The target was a C2 domain-containing protein from Asteraceae.

Target sequence: MEEVKGILRLTVNKGTNLAVRDRASGTSDPYVVATLDHQKTKTKVVKDDCNPIWNDVLTLAIKDPKEPIKLTVYDKDTFSEDDNLGTSNVDVNPYLECLEMRTDLNDLAIGTKLETVEPDEHNHLAEESFIVWNKDSITQDMILRLRNVETGEIEVQIEITLVKDPHLIV

Starting minibinder sequence: QPSFLEQVYDDLKRQAADYSDEAKELLEELKALIEEIRREAESGGGSRRRSKKLRKLWFAALAAIPKILNYLQEEEEQQ

Modelled complex:
Amino acid sequence: MEEVKGILRLTVNKGTNLAVRDRASGTSDPYVVATLDHQKTKTKVVKDDCNPIWNDVLTLAIKDPKEPIKLTVYDKDTFSEDDNLGTSNVDVNPYLECLEMRTDLNDLAIGTKLETVEPDEHNHLAEESFIVWNKDSITQDMILRLRNVETGEIEVQIEITLVKDPHLIV
Amino acid sequence: QPSFLEQVYDDLKRQAADYSDEAKELLEELKALIEEIRREAESGGGSRRRSKKLRKLWFAALAAIPKILNYLQEEEEQQ
Repeated sequence: MEEVKGILRLTVNKGTNLAVRDRASGTSDPYVVATLDHQKTKTKVVKDDCNPIWNDVLTLAIKDPKEPIKLTVYDKDTFSEDDNLGTSNVDVNPYLECLEMRTDLNDLAIGTKLETVEPDEHNHLAEESFIVWNKDSITQDMILRLRNVETGEIEVQIEITLVKDPHLIV
Repeated sequence: QPSFLEQVYDDLKRQAADYSDEAKELLEELKALIEEIRREAESGGGSRRRSKKLRKLWFAALAAIPKILNYLQEEEEQQ
């Protein structure tokens, strides 16, 4: 109970130009694994597609926000170990800082940008990311460059609710 | 449009379709808490007693989610 600070909905929307590891077939069957603080959850597998659309939501408990969420893309293989198609990190701290400001958001129009997060040397953003007010929620969309691989990006969205923030109860 | 908790419930239920009876029981408890939260919110008004009850229900629902997640992770290293 006291361990959990919030609940994260991590939407894994799609991948773009993912690497090919099946030399026999010339395709990949990608899925994404999210890891956070001993938690591990994964998307469905999309068969034969290097530009997969998952639209899966992964749920994670936030206990210590110091640790980034690690996303690893795998190629599902029926008869051998799955190949790694790259890794990226999700940094939730800018989102959490935005929540901590706790201004009265009811006056804001839907779509108001609360904060802009720029790519920098520490995050894996491929382009700027906006933290946006959606009336009853705050979301952040991110395009992430995959590391340790020659090509590929993934698009994700986060939404976090803190245990002690009743303003988000609807 | 579904609330954050309703969205979490739907996502967890989909993930738990082939999982243990314990996970399914916890999901039913979460659903019951979410339904109670909705009923209390629909009562209208802003009484302090209702706000305190809603906060307790919200806290209980959020506490159930990590328990469900534990069953979905297949954690056998704990005894």

Every structure and binding outcome described here was predicted by computation, and none was measured.

Design 1 introduced P66K+L69Q into the starting minibinder, which served as the initial template, and predicted binding was much weaker. In the binder's third helix, P66 had packed against target V4, and L69 against target T59 and L60. The variant could not be placed reliably on the target. Polar side chains probably suited these largely nonpolar contacts poorly, although the two effects could not be separated. The template was kept.

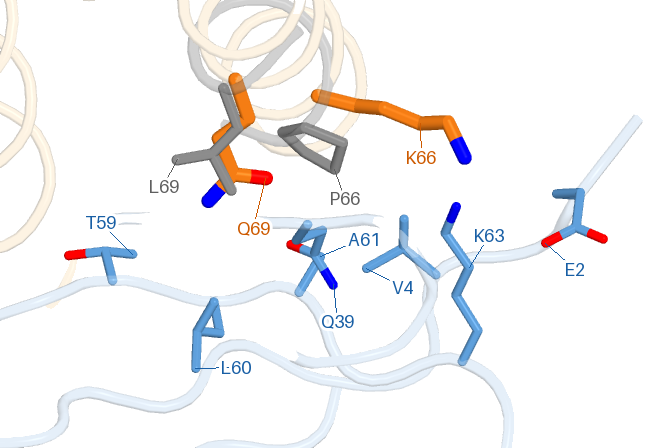
P66K+L69Q near target V4, T59, L60 and A61, with old side chains in gray, new ones in orange and target residues in blue. Only one of the repeated predictions is pictured each time, with dashes for its possible hydrogen bonds; the discussion ignores those that don't recur across predictions.

Design 2, A63L+I65W, also had far weaker predicted binding and was dropped. Both sites lay in helix 3, where A63 had made no consistent target contact and I65 had rested on target I7. No dependable binding mode emerged. Tryptophan may have been too bulky for the space beside I7, but the leucine could also have contributed.

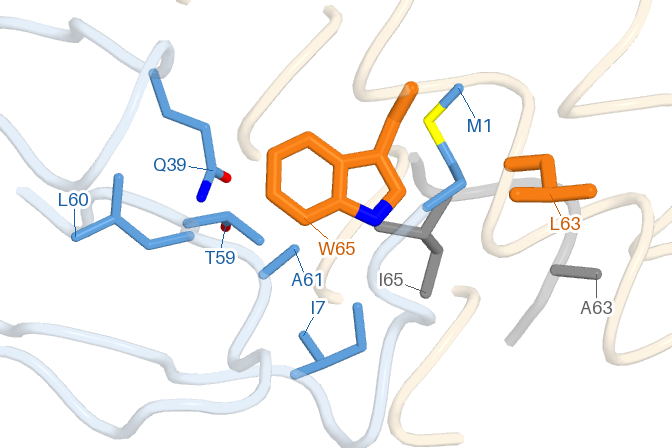
A63L+I65W with target I7, Q39, T59 and L60.

With L54F+W58I in helix 3, design 3 left predicted binding essentially unchanged. L54 had only grazed target I169, whereas the phenylalanine packed on target V170. W58 had lain against target T161 and I169, and the isoleucine met P166 and I169 instead. Binder F4 and L5 also reached I169. Hydrophobic packing around the target's C-terminal tail thus appeared to be rearranged without net benefit, and neither replacement was retained.

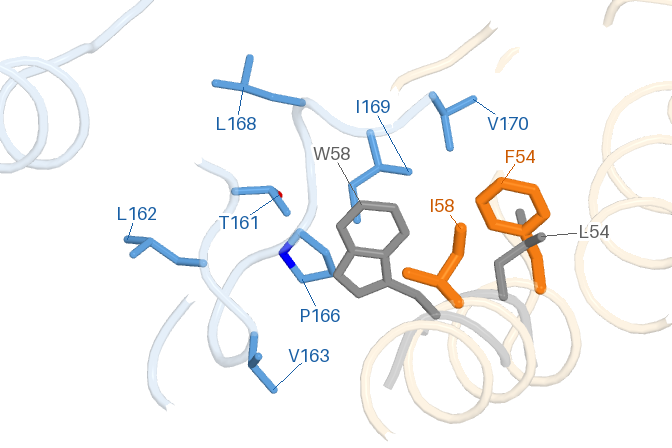
L54F+W58I beside target T161, P166, I169 and V170.

Design 4 combined D11S+I65V, and predicted binding was again about the same. In helix 1, D11 had formed a salt bridge with target R9 and packed on target V57. Serine gave up the salt bridge but stayed against V57, hydrogen bonding to its backbone and to target T59. Valine at binder position 65 preserved the contact with target I7. Elsewhere, binder Q15, F59 and V62's predecessor L62 gained contacts, while binder V8 left target R9 and binder Q73 left target K40. Gains and losses may have offset each other, and the template stood.

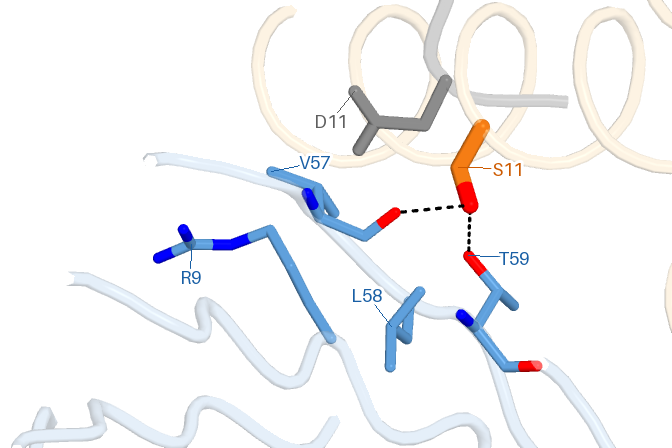
D11S with target R9, V57, L58 and T59.

A41V, in design 5, made no appreciable difference to predicted binding. The alanine in helix 2 had lacked a stable target contact, and valine reached V170, the target's last residue. Chain ends are often mobile, which might explain why this added packing brought so little. It was not carried forward.

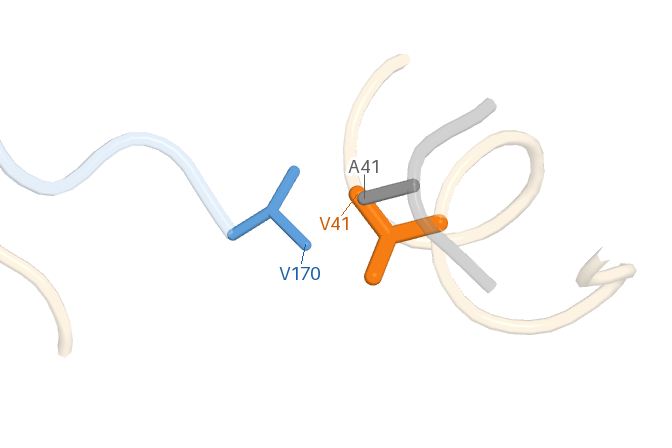
A41V next to target V170.

Design 6 carried Q73L alone, and predicted binding became weaker. Late in helix 3, Q73 had packed against target Q39 and K40 and hydrogen bonded to the K40 backbone. With leucine, the binder's placement was uncertain. A hydrocarbon side chain cannot form that bond, so this edge of the site seemed to prefer a polar partner. Glutamine was kept.

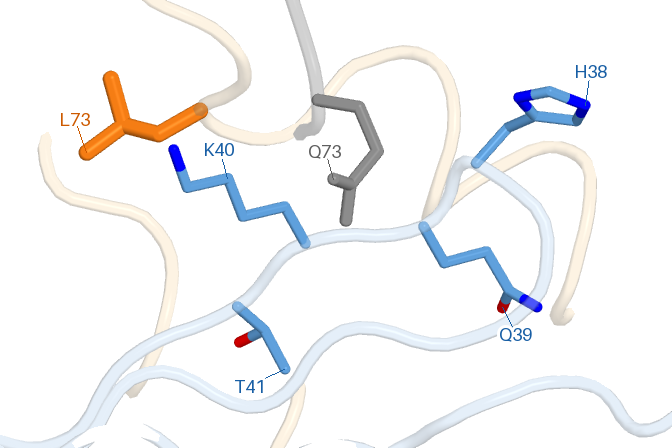
Q73L near target H38, Q39 and K40, with the variant superimposed on the template's pose.

For design 7, L12Q+Q15M in helix 1, predicted binding matched the template's. Packing of L12 on target T59 gave way to a hydrogen bond with the same residue, whose side chain offers both a methyl and a hydroxyl group. Q15 had bonded to the target V57 backbone, whereas methionine merely brushed target T41, K42, V57 and L58. Binder F59 gained a contact with target K164. The pair was tolerated but not adopted.

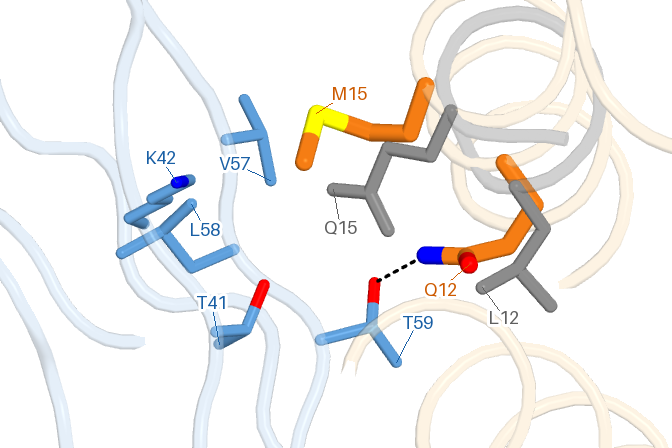
L12Q+Q15M with target T41, K42, V57, L58 and T59.

In design 8, L69K+Q73E weakened predicted binding greatly, and no well-defined complex was obtained. Lysine put a charge where leucine had packed on target T59 and L60. Glutamate, unlike glutamine, normally cannot donate a hydrogen bond, which may have mattered beside the target K40 backbone. Either replacement could have been responsible, and both were discarded.

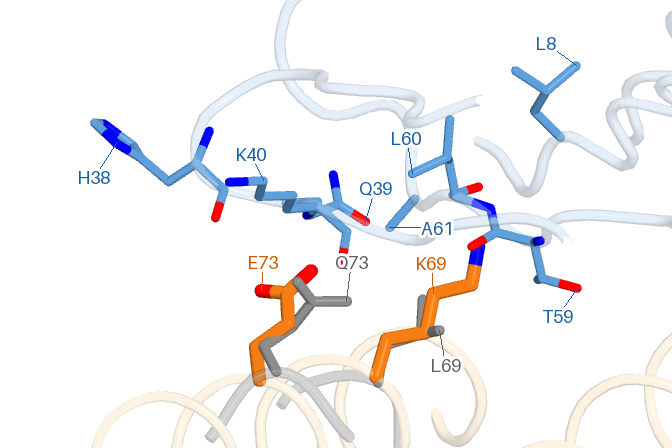
L69K+Q73E near target Q39, K40, T59 and L60, with the variant overlaid on the template's pose.

Design 9 contained F4W+Q15Y and was predicted to bind much more weakly. Near the start of helix 1, F4 had sat across target I7, R9, E159 and T161, while Q15 had bonded to the target V57 backbone. The variant had no trustworthy binding position. The larger side chains may have crowded either site, and the template was unchanged.

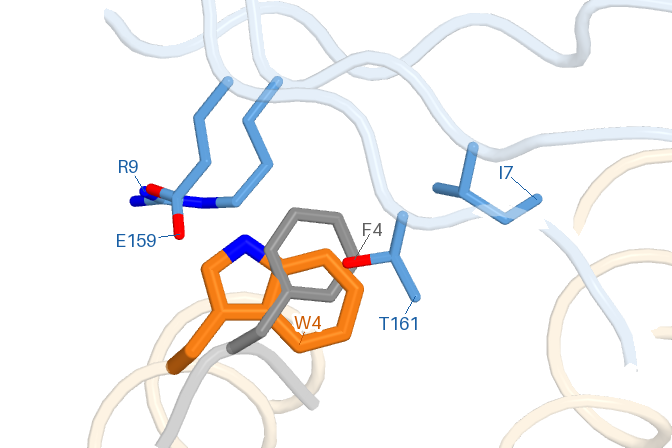
F4W with target I7, R9, E159 and T161.

E75Q, in design 10, was neutral for predicted binding. Neither glutamate nor glutamine at this helix 3 position made a persistent target contact, consistent with a charge that mattered little to the interface. The replacement was not kept.

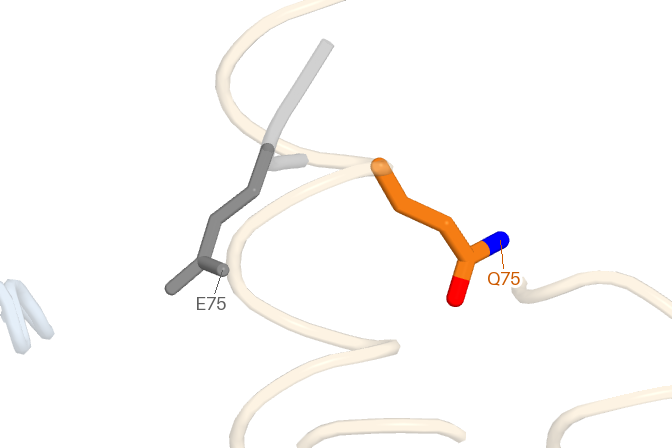
E75Q with the template binder overlaid on the new pose and no target residue near enough to be drawn.

Design 11, F4G+I65R, showed far weaker predicted binding and was set aside. Both original side chains had packed on target I7, with F4 also covering target R9, E159 and T161. Glycine removed the aromatic ring and tends to destabilize helices, while arginine introduced a charge at a hydrophobic contact. Either could account for the lack of a reliable complex.

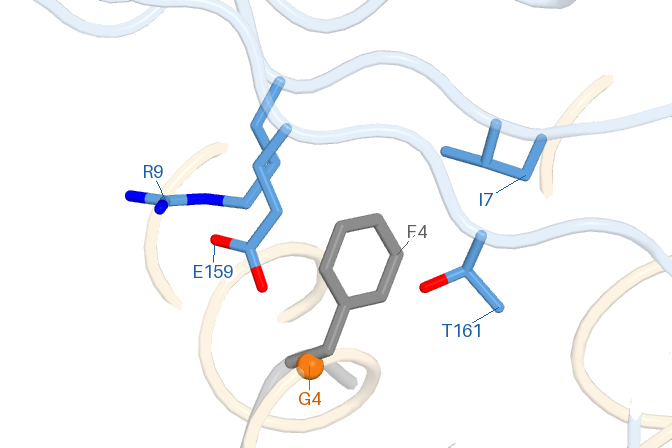
F4G beside target I7, R9, E159 and T161, with the variant placed on the template's pose.

Design 12 made the single replacement Q7R, and predicted binding was much stronger. In helix 1, Q7 had packed against target R9 and hydrogen bonded to it. Arginine kept the packing, lost the hydrogen bond and formed a salt bridge with target E159. The new ion pair apparently outweighed any repulsion from the nearby positive charge of R9. This design became the template.

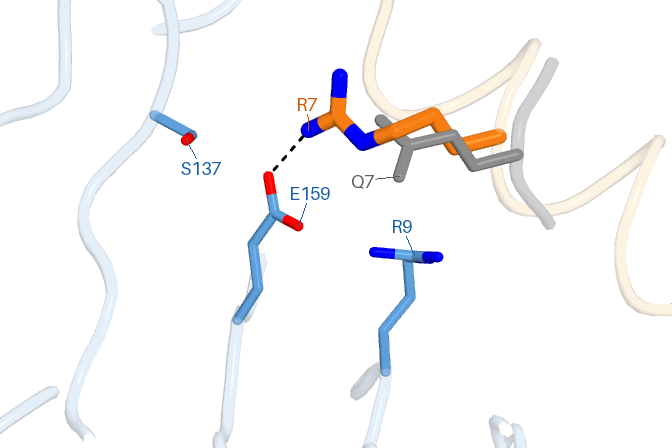
Q7R with target R9, S137 and E159.

With R49A+L69Y, design 13 had much weaker predicted binding than the new template and was not pursued. R49, in helix 3, had made no regular target contact, whereas L69 had fitted against target T59, L60 and A61. The variant's position was poorly defined. Together with the glutamine and lysine variants, this suggested that position 69 preferred a moderately sized aliphatic side chain, although it was never changed alone.

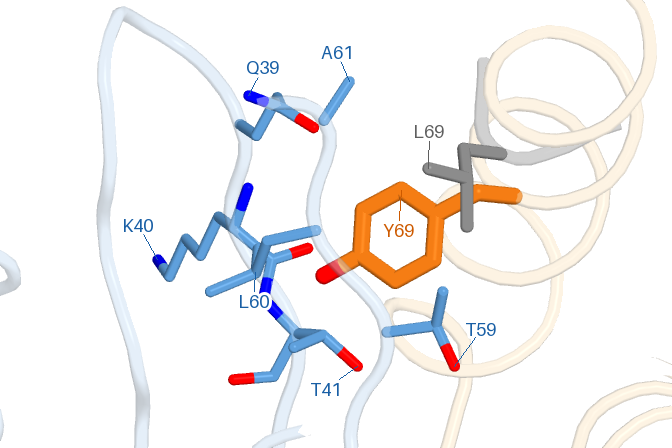
L69Y near target Q39, K40, T59, L60 and A61.

Design 14 paired R7Q+Q79H, and predicted binding weakened sharply. The restored glutamine regained its hydrogen bond to target R9, but the salt bridge to target E159 disappeared. The binder's terminal position 79 had no lasting target contact with either side chain. Loss of the salt bridge was the likely cause, mirroring design 12, and R7 stayed in the template.

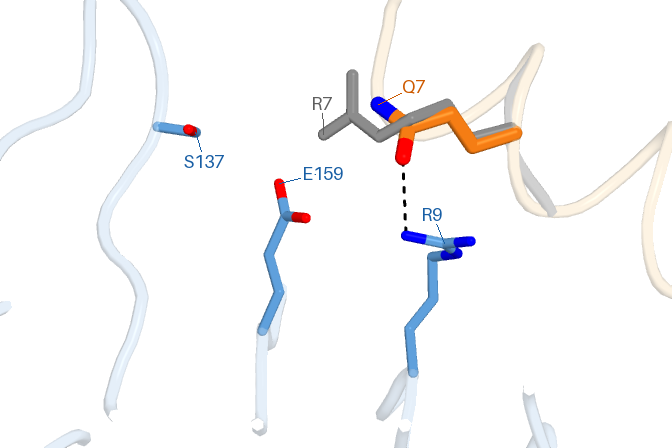
R7Q with target R9, S137 and E159.

Q1S+L62V gave design 15 stronger predicted binding. At the binder's N terminus, glutamine had made no steady contact, and serine only skimmed target D136. In helix 3, L62 had packed on target V163 in the template, whereas valine met both V163 and I7. Binder P66 also gained a contact with target A61. The shorter side chain may have let the helix settle more closely, but its contribution was not isolated. Both replacements entered the template.

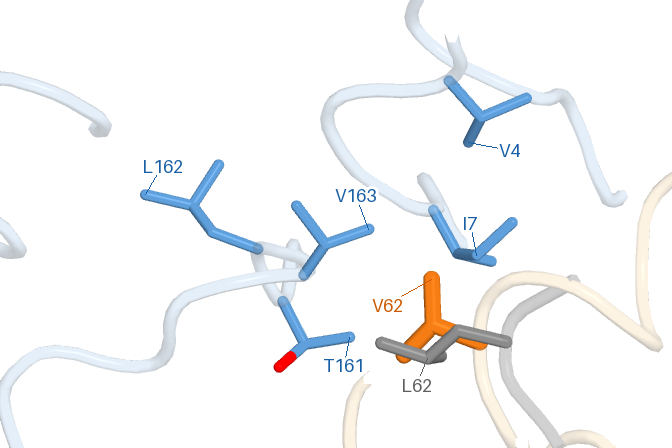
L62V among target V4, I7, T161 and V163.

Design 16 carried only F4M, which made predicted binding far weaker. Methionine retained the phenylalanine's contacts with target R9, E159, I160 and T161 but no longer reached target I7. Binder W58 also lost its packing on T161, while binder A41 picked up target V170. A flexible chain seemed a poor substitute for a flat, rigid ring on these target strands. F4 was retained.

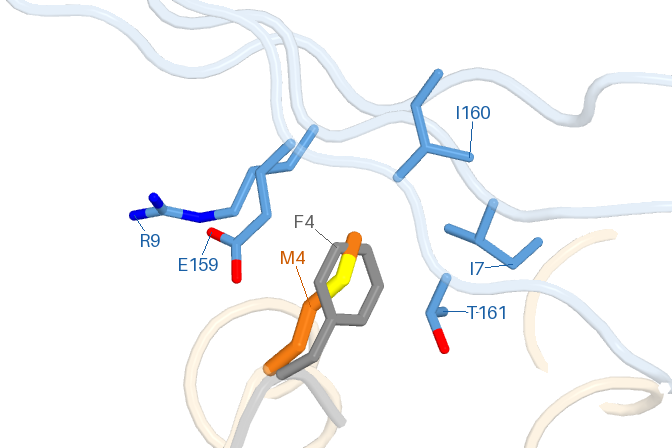
F4M with target I7, R9, E159, I160 and T161.

In design 17, F4R+W58R led to much weaker predicted binding, and the binder shifted on the target. Arginine at position 4 left the phenylalanine's site for target S137 and L168. In the template, W58 had packed on target T161, D165 and L168 and bonded to the L162 backbone, whereas arginine there packed only on target V170. Binder V62 lost target I7, and binder L69 took over from P66 against target A61. The long, charged side chains probably could not reproduce the aromatic packing, and the pair was rejected.

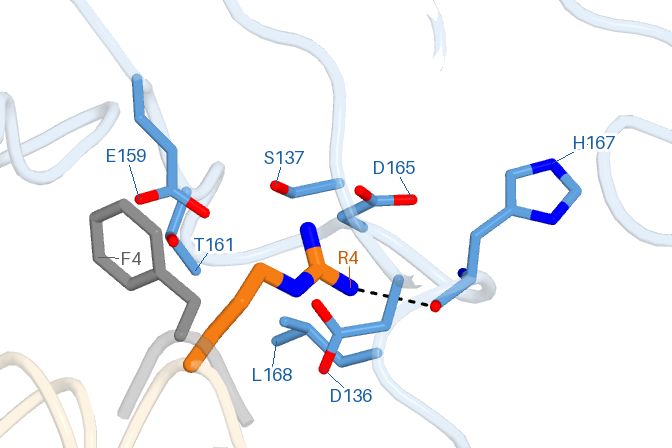
F4R with target S137, E159, T161 and L168.

Design 18 introduced Q15R+W58H, and predicted binding was stronger. In this template, Q15 had made only glancing contact with target V57. Arginine formed a salt bridge with target D56 and hydrogen bonds to target T41 and the K42 backbone. Histidine kept the tryptophan's bond to the target L162 backbone and its packing on T161 and L168, exchanged D165 for V163, and added a hydrogen bond to T161. Both side chains plausibly helped by finding polar partners, though neither was tested alone. The pair was adopted.

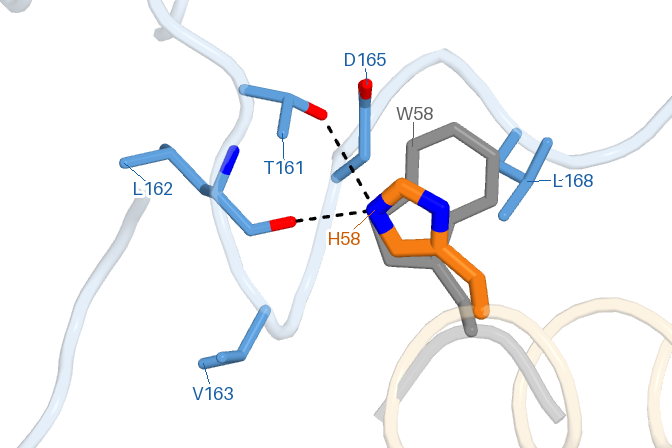
W58H with target T161, L162, V163, D165 and L168.

Design 18 was the best overall, carrying Q1S+Q7R+Q15R+W58H+L62V. Its interface was modelled with confidence, and its predicted binding was much stronger than that of the starting minibinder.

Final sequence: SPSFLERVYDDLKRRAADYSDEAKELLEELKALIEEIRREAESGGGSRRRSKKLRKLHFAAVAAIPKILNYLQEEEEQQ

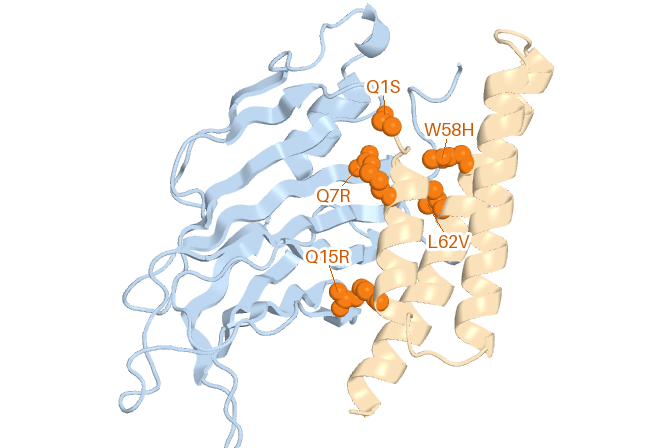
The final complex, with the target in pale blue, the binder in pale orange and side chains that differ from the start as orange spheres.

Overall, the predictions favored a binder that laid helices 1 and 3 across the target's strands, with hydrophobic packing bordered by polar contacts. The clearest preferences, each supported by a single replacement, were phenylalanine at binder position 4 over target I7, R9 and T161, arginine at 7 to pair with target E159, and glutamine at 73 beside the target K40 backbone. Paired replacements pointed to compact aliphatic side chains at binder positions 62 and 65 against target I7, and leucine at 69 against target T59, L60 and A61. They also favored arginine at 15, reaching target D56, together with histidine at 58, bonding to target T161 and L162. Binder positions 11 and 12 accepted alternative polar contacts.

The predictions argued against replacing F4, removing the charge at position 7 or making position 73 hydrophobic. Less directly, they disfavored bulky or charged side chains at 65 and polar or aromatic ones at 69. Extra packing on target V170 and removal of the outlying charge at binder position 75 offered no predicted gain.